# Antibody substitutions at a helical site on a TolC family protein

A surface that mixes charged and aliphatic side chains asks a binder to cover the greasy ones without stranding the charges away from water. This helical site on a TolC family protein from a Rhodospirillaceae bacterium posed that problem for an antibody Fv. All structures and effects here were computed by a prediction model, and real binding may differ.

Target: MKLSWQSLLTARNRLDLLENAVNIATEVFISRKKLREAGKETVINVLDAENEVSNAQINYTAASYDERLSIYQLLLSMGRLNPAFLNLS

Starting Fv: VH: EVQLVESGGDLVKPGGSLKLSCAASGFTFSDYLMSWVRQTPDKRLEWVATIKKYGTSAYYPDSVKGRFTISRDNAKNTLYLQMSSLKSEDSAMYYCARGSRPSPGGFDYWGQGTLVTVSA VL: DIVMTQSPSSLTVTAGEKVTMSCTSSQSLLSPNGVLNYLTWYQQKPGQPPKVLIYWADDRASGVPDRFTGSGSGTDFTLTISSVQAEDLAVYYCQNATPTSPTFGGGTKLELK

In silico complex, binder last:
Amino acid sequence: MKLSWQSLLTARNRLDLLENAVNIATEVFISRKKLREAGKETVINVLDAENEVSNAQINYTAASYDERLSIYQLLLSMGRLNPAFLNLS
Amino acid sequence: EVQLVESGGDLVKPGGSLKLSCAASGFTFSDYLMSWVRQTPDKRLEWVATIKKYGTSAYYPDSVKGRFTISRDNAKNTLYLQMSSLKSEDSAMYYCARGSRPSPGGFDYWGQGTLVTVSA
Amino acid sequence: DIVMTQSPSSLTVTAGEKVTMSCTSSQSLLSPNGVLNYLTWYQQKPGQPPKVLIYWADDRASGVPDRFTGSGSGTDFTLTISSVQAEDLAVYYCQNATPTSPTFGGGTKLELK
Repeated sequence: MKLSWQSLLTARNRLDLLENAVNIATEVFISRKKLREAGKETVINVLDAENEVSNAQINYTAASYDERLSIYQLLLSMGRLNPAFLNLS
Repeated sequence: EVQLVESGGDLVKPGGSLKLSCAASGFTFSDYLMSWVRQTPDKRLEWVATIKKYGTSAYYPDSVKGRFTISRDNAKNTLYLQMSSLKSEDSAMYYCARGSRPSPGGFDYWGQGTLVTVSA
Repeated sequence: DIVMTQSPSSLTVTAGEKVTMSCTSSQSLLSPNGVLNYLTWYQQKPGQPPKVLIYWADDRASGVPDRFTGSGSGTDFTLTISSVQAEDLAVYYCQNATPTSPTFGGGTKLELK
């Protein structure tokens, strides 16, 4: 009854957390680039921050596919989605 | 090219209701926070509402909280603003605005606006 | 909520002059790491929507001429136009750029003699 709805809510809460992680990683990266331009940061630390942005983006992207799947599972449980619709995307 | 096209502005009486739409194209709509910002006749800019990427959270200033509802349909690339209990102070040009990435950084693209006039 | 105050409310200058306008916030806009400021400057020309000039107090947006310079940190910020051109006739707004509670200054109107 509510398992598909709970899965969607869980997937969306995880997306919010991972979006915040992307934003935090990106702010760190931009800050380190500014410090590097001022001679106050190492190239290795800038590259490490760039890698953390990439990792956060990968995690967010994976979670976005899980959220999409949860939507389709909810629609199937409500009788509002059939296999032909899934093939159109 | 990024496009944001607002519609639905009209002349309404105090206490009335109105629903604004914003059609988005030229970018992946679901990747961005979206906002409504209004410009009153005295040219002041006022933030009205923000909605997160999946519509899970919405934020409003006290001046419109409880009267306005922001929503989005990511499948249709459309942002909405449902306004109720309209007052003369709500008369403004209403802009659809895309949040910059990375956040926070302001609004990097704005539409041309849709005019709302509230008068008796 | 963070109150943004701009001064002066208007400026009248001749082309080629240097202009400076200020923006103050009721709370610090400095990020927790002490490097970025959450302040955005906008230009709004007559009959047009606002357009971003400067992100994070001092980073010019793409396509913005070098004559526009943002500076300041914490609560006090400045937009400088080193040599005003005729096309710079506009109202300039500063903004607390947080996505969940953004607030705008009242604007500075730039007019040419």

H: and L: mark heavy- and light-chain residues, and target residues have no prefix. Numbering is sequential along each chain.

## CDR-H2, CDR-H1 and the light chain near K34

The first mutant, H:Y54->Q, replaced a tyrosine that grazed R12, L15 and E67. It was predicted to strengthen binding and became the parent sequence. Glutamine rested on L15, while H:K52 gained contact with E19 and hydrogen bonds to N20 and the D16 backbone. Although H:K53 lost its E19 salt bridge, the slimmer residue may have seated the loop better.

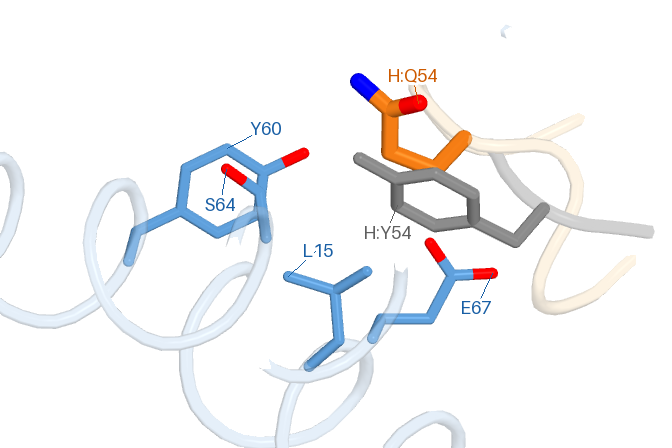
H:Y54->Q near L15, Y60, S64 and E67, with the old side chain gray, the new one orange and target residues blue. These views use one predicted model apiece and draw its polar contacts as dashes; some don't hold up in repeat predictions, and the text doesn't count them.

H:L33->H changed a leucine at the fringe of E19 and was expected to reduce affinity. Histidine hydrogen-bonded to E19 and H:K53 regained its salt bridge, but H:K52 lost contacts with D16 and E19, which probably mattered more.

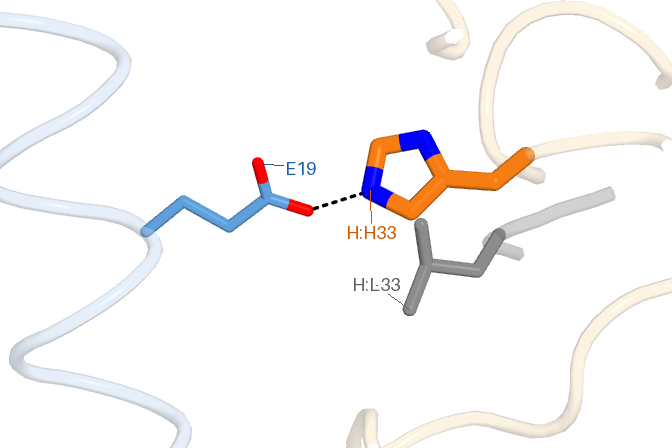
H:L33->H beside E19.

H:S57->T/L:D58->I altered a serine hydrogen-bonded to D16 and an aspartate salt-bridged to K34. Predicted binding weakened greatly. The antibody could not be placed reliably, so no new contacts explained the result, though isoleucine could not have kept the charge pair.

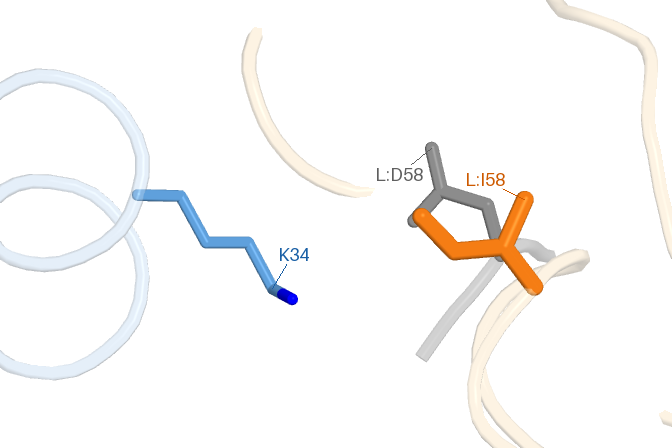
L:D58->I beside K34.

In H:G55->N, the original glycine hydrogen-bonded to R12 through its backbone. The substitution was predicted to weaken binding. Asparagine found no lasting partner, and although H:K53 reached Y60, H:K52 lost contacts with D16 and H:T56 with L15. The loop may have needed glycine's backbone freedom.

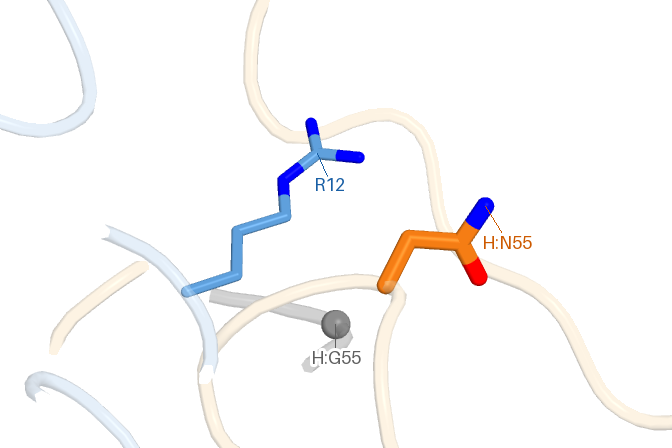
H:G55->N beside R12.

L:L36->R/L:D59->S replaced a leucine lying against I30 and S31 and the other aspartate paired with K34. A large reduction in affinity was expected. No dependable complex emerged, but adding positive charge and removing negative charge near a lysine was plausibly unfavorable.

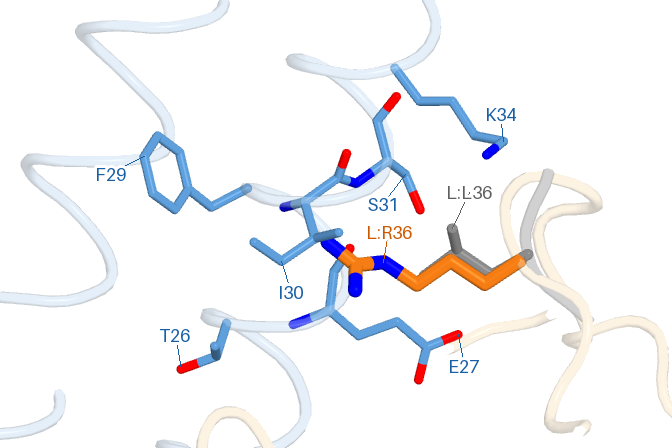
L:L36->R laid onto the parent sequence's pose, near E27, I30, S31 and K34.

H:L33->W/L:P99->Y exchanged the leucine skimming E19 and a CDR-L3 proline with no stable target contact. The pair was expected to enhance affinity and was carried forward. Tryptophan lay against E19 and hydrogen-bonded to it, while tyrosine brushed N23. Unlike the histidine mutant, this one preserved the H:K52 contacts, a possible advantage, though neither substitution was tested alone.

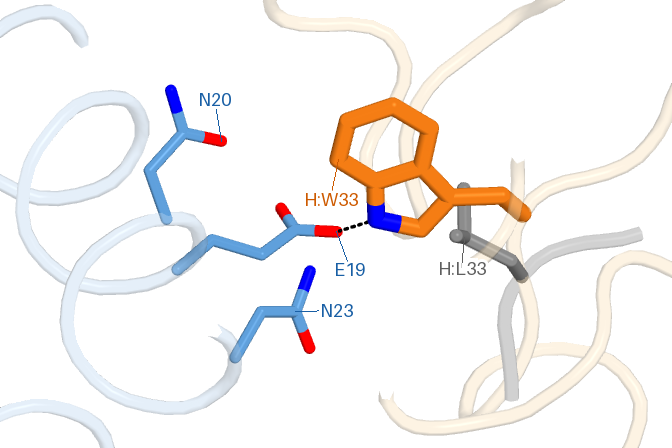
H:L33->W with E19, N20 and N23.

H:Q54->L removed a glutamine that by then both touched L15 and made a backbone hydrogen bond to R12. Binding was predicted to weaken. Leucine still met L15, but the R12 bond disappeared and H:K52 and H:T56 lost contacts with D16. A polar side chain apparently positioned this loop better.

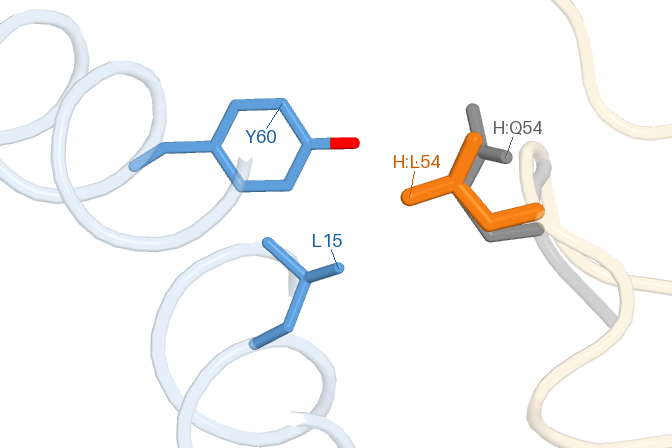
H:Q54->L with L15 and Y60.

H:S57->T/L:D59->F changed the serine bonded to D16 and an aspartate bridging to K34. It was expected to reduce affinity sharply. Phenylalanine leaned on I30 and K34, threonine hardly reached D16, and neighboring CDR-H2 bonds to D16 and R12 vanished. Nonpolar contact seemingly could not repay the combined polar losses.

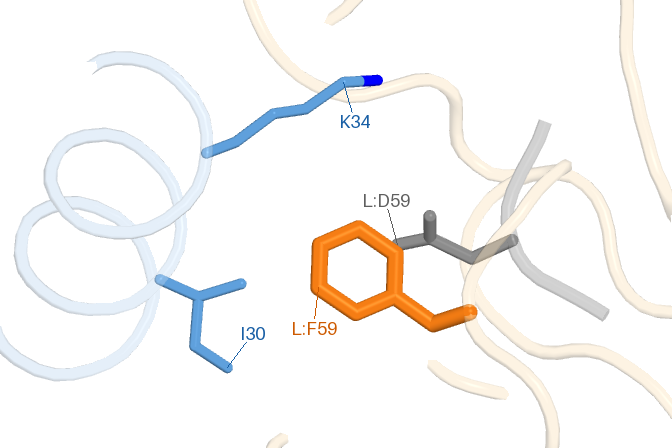
L:D59->F with I30 and K34.

## The light chain around E27 and S31, with heavy-chain partners

L:V35->Y/L:Y99->P replaced a valine against S31, K34 and L35 and reverted the tyrosine near N23. This mutant was predicted to bind more weakly. L:Y35 missed K34, proline made no persistent contact, and L:N33 lost its S31 hydrogen bond. New E27 contacts from L:S31 and L:L36 apparently did not compensate.

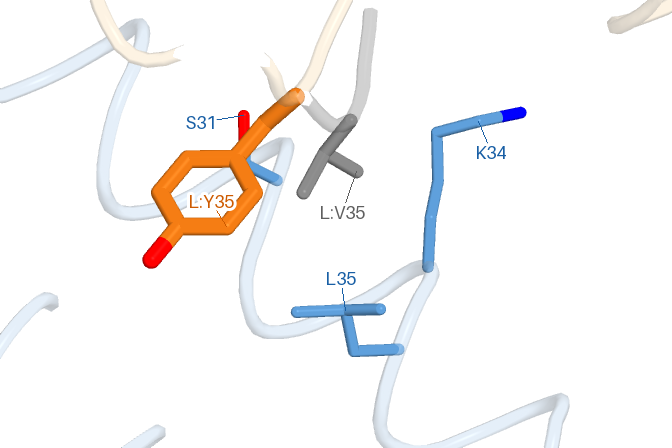
L:V35->Y with S31, K34 and L35.

H:A58->E/L:N33->Q changed an alanine without steady contacts and the asparagine hydrogen-bonded to S31. Affinity was expected to rise, and both substitutions joined the parent sequence. Glutamate found no stable partner, whereas glutamine settled against V28 and S31. L:L36 also met E27, and L:Y99 hydrogen-bonded to it. The contacts suggested a light-chain benefit without isolating one.

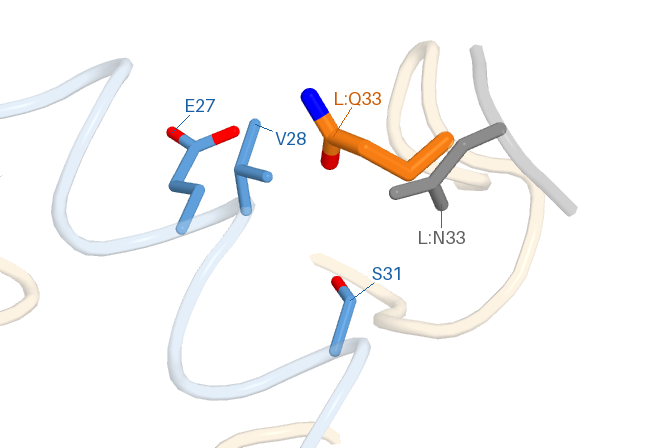
L:N33->Q with E27, V28 and S31.

H:K53->V/L:Y38->F replaced a lysine resting on E19 and a tyrosine hydrogen-bonded to E27. Much weaker binding was predicted. Valine only grazed E19 and Y60, phenylalanine touched E27 but lacked the bonding hydroxyl, and L:Q33 left S31. Either substitution could have been responsible.

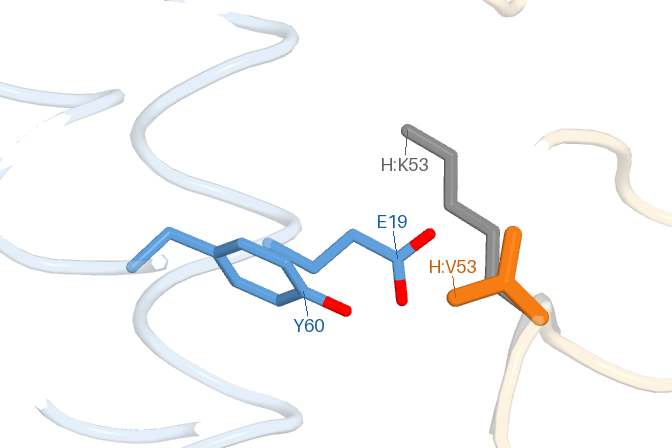
H:K53->V with E19 and Y60.

H:G55->L/L:Y99->F altered the glycine bonded to R12 and the tyrosine that touched N23 and bonded to E27. Expected affinity fell steeply. Neither new residue held a target contact, and H:K52 lost interactions with D16 and E19. Loss of the glycine and of the hydroxyl may both have contributed.

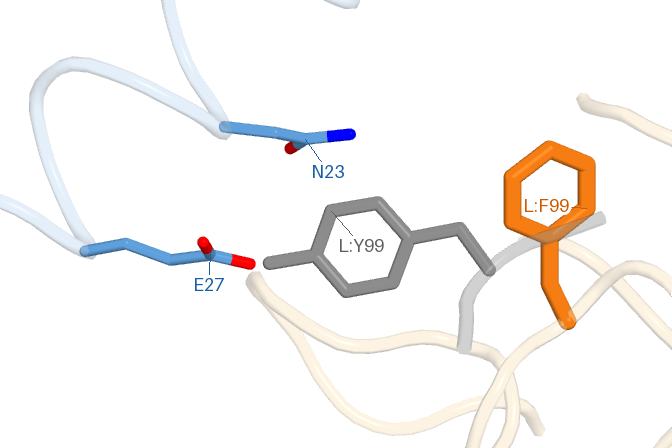
L:Y99->F with N23 and E27.

H:W33->I/L:Q33->M exchanged the tryptophan bonded to E19 and the glutamine against V28 and S31. The pair was predicted to weaken binding. Methionine kept those contacts and added R32, but isoleucine scarcely met E19. L:L36 left E27, and the L:Y99 hydrogen bond moved from E27 to N20, so a looser hold on both glutamates was a plausible cause.

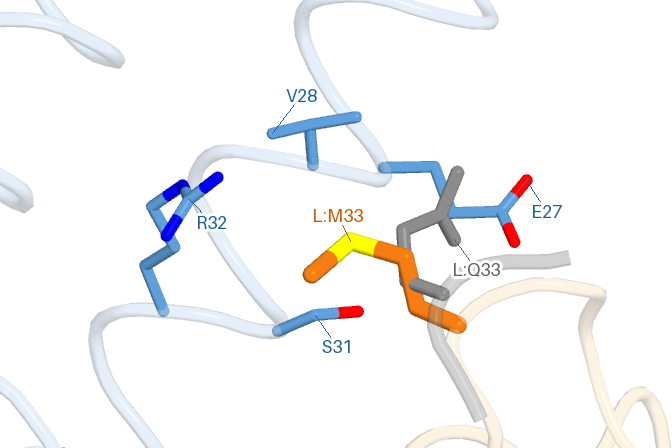
L:Q33->M with E27, V28, S31 and R32.

## The heavy chain around D16 and E19, and the K34 edge

H:K52->T/L:D58->Q removed two salt-bridging residues: a lysine paired with D16, which also engaged E19 and N20, and an aspartate paired with K34. Reduced affinity was expected. The replacements merely skimmed E19 and K34, respectively, and H:Q54 lost its R12 bond. Neutral side chains probably could not stand in for the charge pairs.

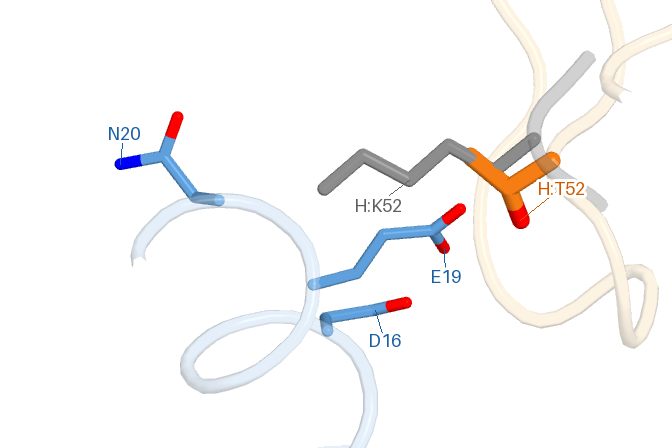
H:K52->T with D16, E19 and N20.

H:T56->S trimmed a threonine that touched R12 and hydrogen-bonded to D16. It was predicted to weaken binding. Serine stayed against D16 without the bond, and the H:Q54 bond to R12 disappeared, suggesting that threonine's methyl group helped orient the loop.

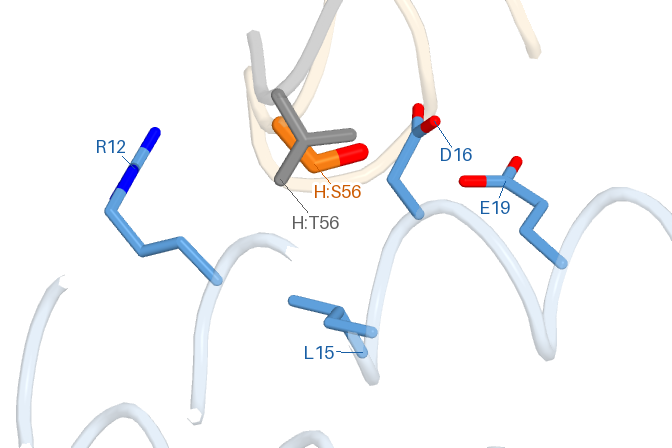
H:T56->S with R12, L15, D16 and E19.

H:W33->R/H:P102->I replaced the tryptophan bonded to E19 and a CDR-H3 proline against T26 and I30. This mutant was predicted to strengthen binding and became the parent sequence. Arginine only brushed E19 and N23, as isoleucine did T26 and I30, so the contacts did not explain the gain. Longer-range attraction between arginine and the acidic patch was one possibility.

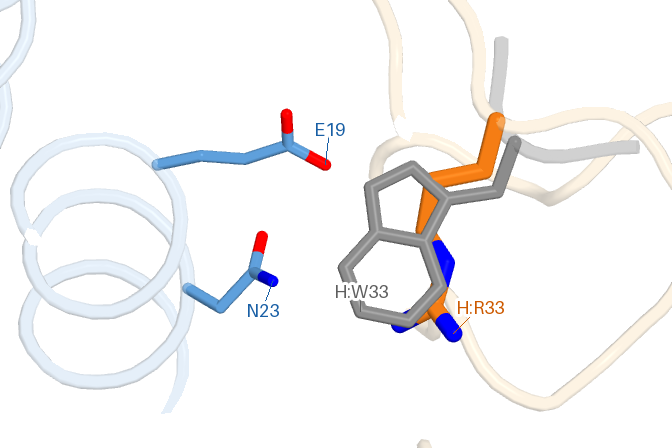
H:W33->R with E19 and N23.

H:K53->R/L:D58->I changed a lysine that lay against E19, bonding to it through its own backbone, and an aspartate paired with K34. Affinity was expected to drop. Arginine kept the E19 contacts and added Y60, but isoleucine barely reached K34, while L:Q33 left E27 and L:Y99 left N23. The missing salt bridge was a likely contributor.

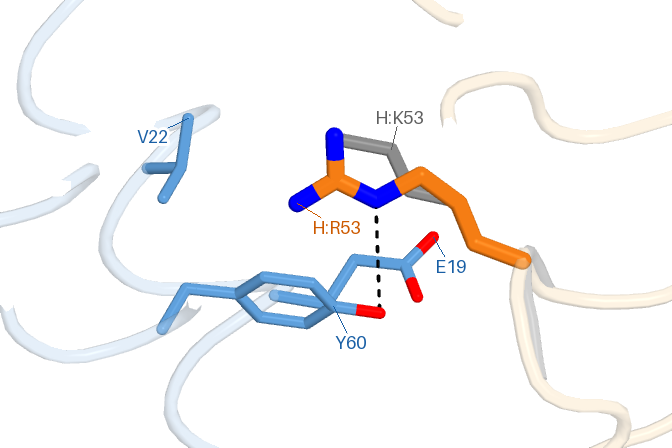
H:K53->R with E19, V22 and Y60.

## The whole interface

The best design was the H:W33->R/H:P102->I mutant, which differed from the start by H:L33->R/H:Y54->Q/H:A58->E/H:P102->I/L:N33->Q/L:P99->Y. Its interface was modelled with confidence, and it was predicted to bind far more strongly than the starting Fv.

Final Fv: VH: EVQLVESGGDLVKPGGSLKLSCAASGFTFSDYRMSWVRQTPDKRLEWVATIKKQGTSEYYPDSVKGRFTISRDNAKNTLYLQMSSLKSEDSAMYYCARGSRISPGGFDYWGQGTLVTVSA VL: DIVMTQSPSSLTVTAGEKVTMSCTSSQSLLSPQGVLNYLTWYQQKPGQPPKVLIYWADDRASGVPDRFTGSGSGTDFTLTISSVQAEDLAVYYCQNATYTSPTFGGGTKLELK

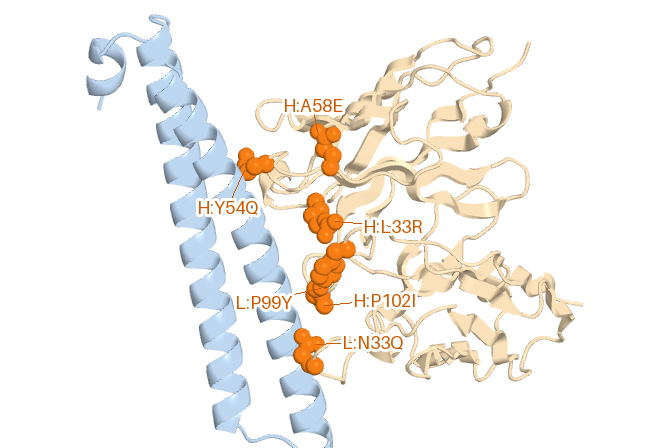
The final complex, with the target pale blue, the binder pale orange and side chains that differ from the start as orange spheres.

Against the stretch from R12 to N20, the predictions favored a polar CDR-H2: lysine at H:52 for D16, a long side chain at H:53 against E19, glutamine at H:54, glycine at H:55, and threonine and serine at H:56 and H:57 to hydrogen-bond with D16. Single substitutions supported H:Q54, H:G55 and H:T56 most directly. Arginine at H:33 and isoleucine at H:102 were favored as a pair, for unclear reasons.

On the light chain, where all evidence came from paired substitutions, the predictions favored tyrosine hydroxyls at L:38 and L:99 and glutamine at L:33 around E27. Nonpolar L:V35, L:L36 and L:W56 covered the surface around I30 and L35, and aspartates at L:58 and L:59 paired with K34. The predictions disfavored mutants that neutralized those aspartates, removed those hydroxyls, or gained a local contact while loosening the hold of CDR-H2 on D16.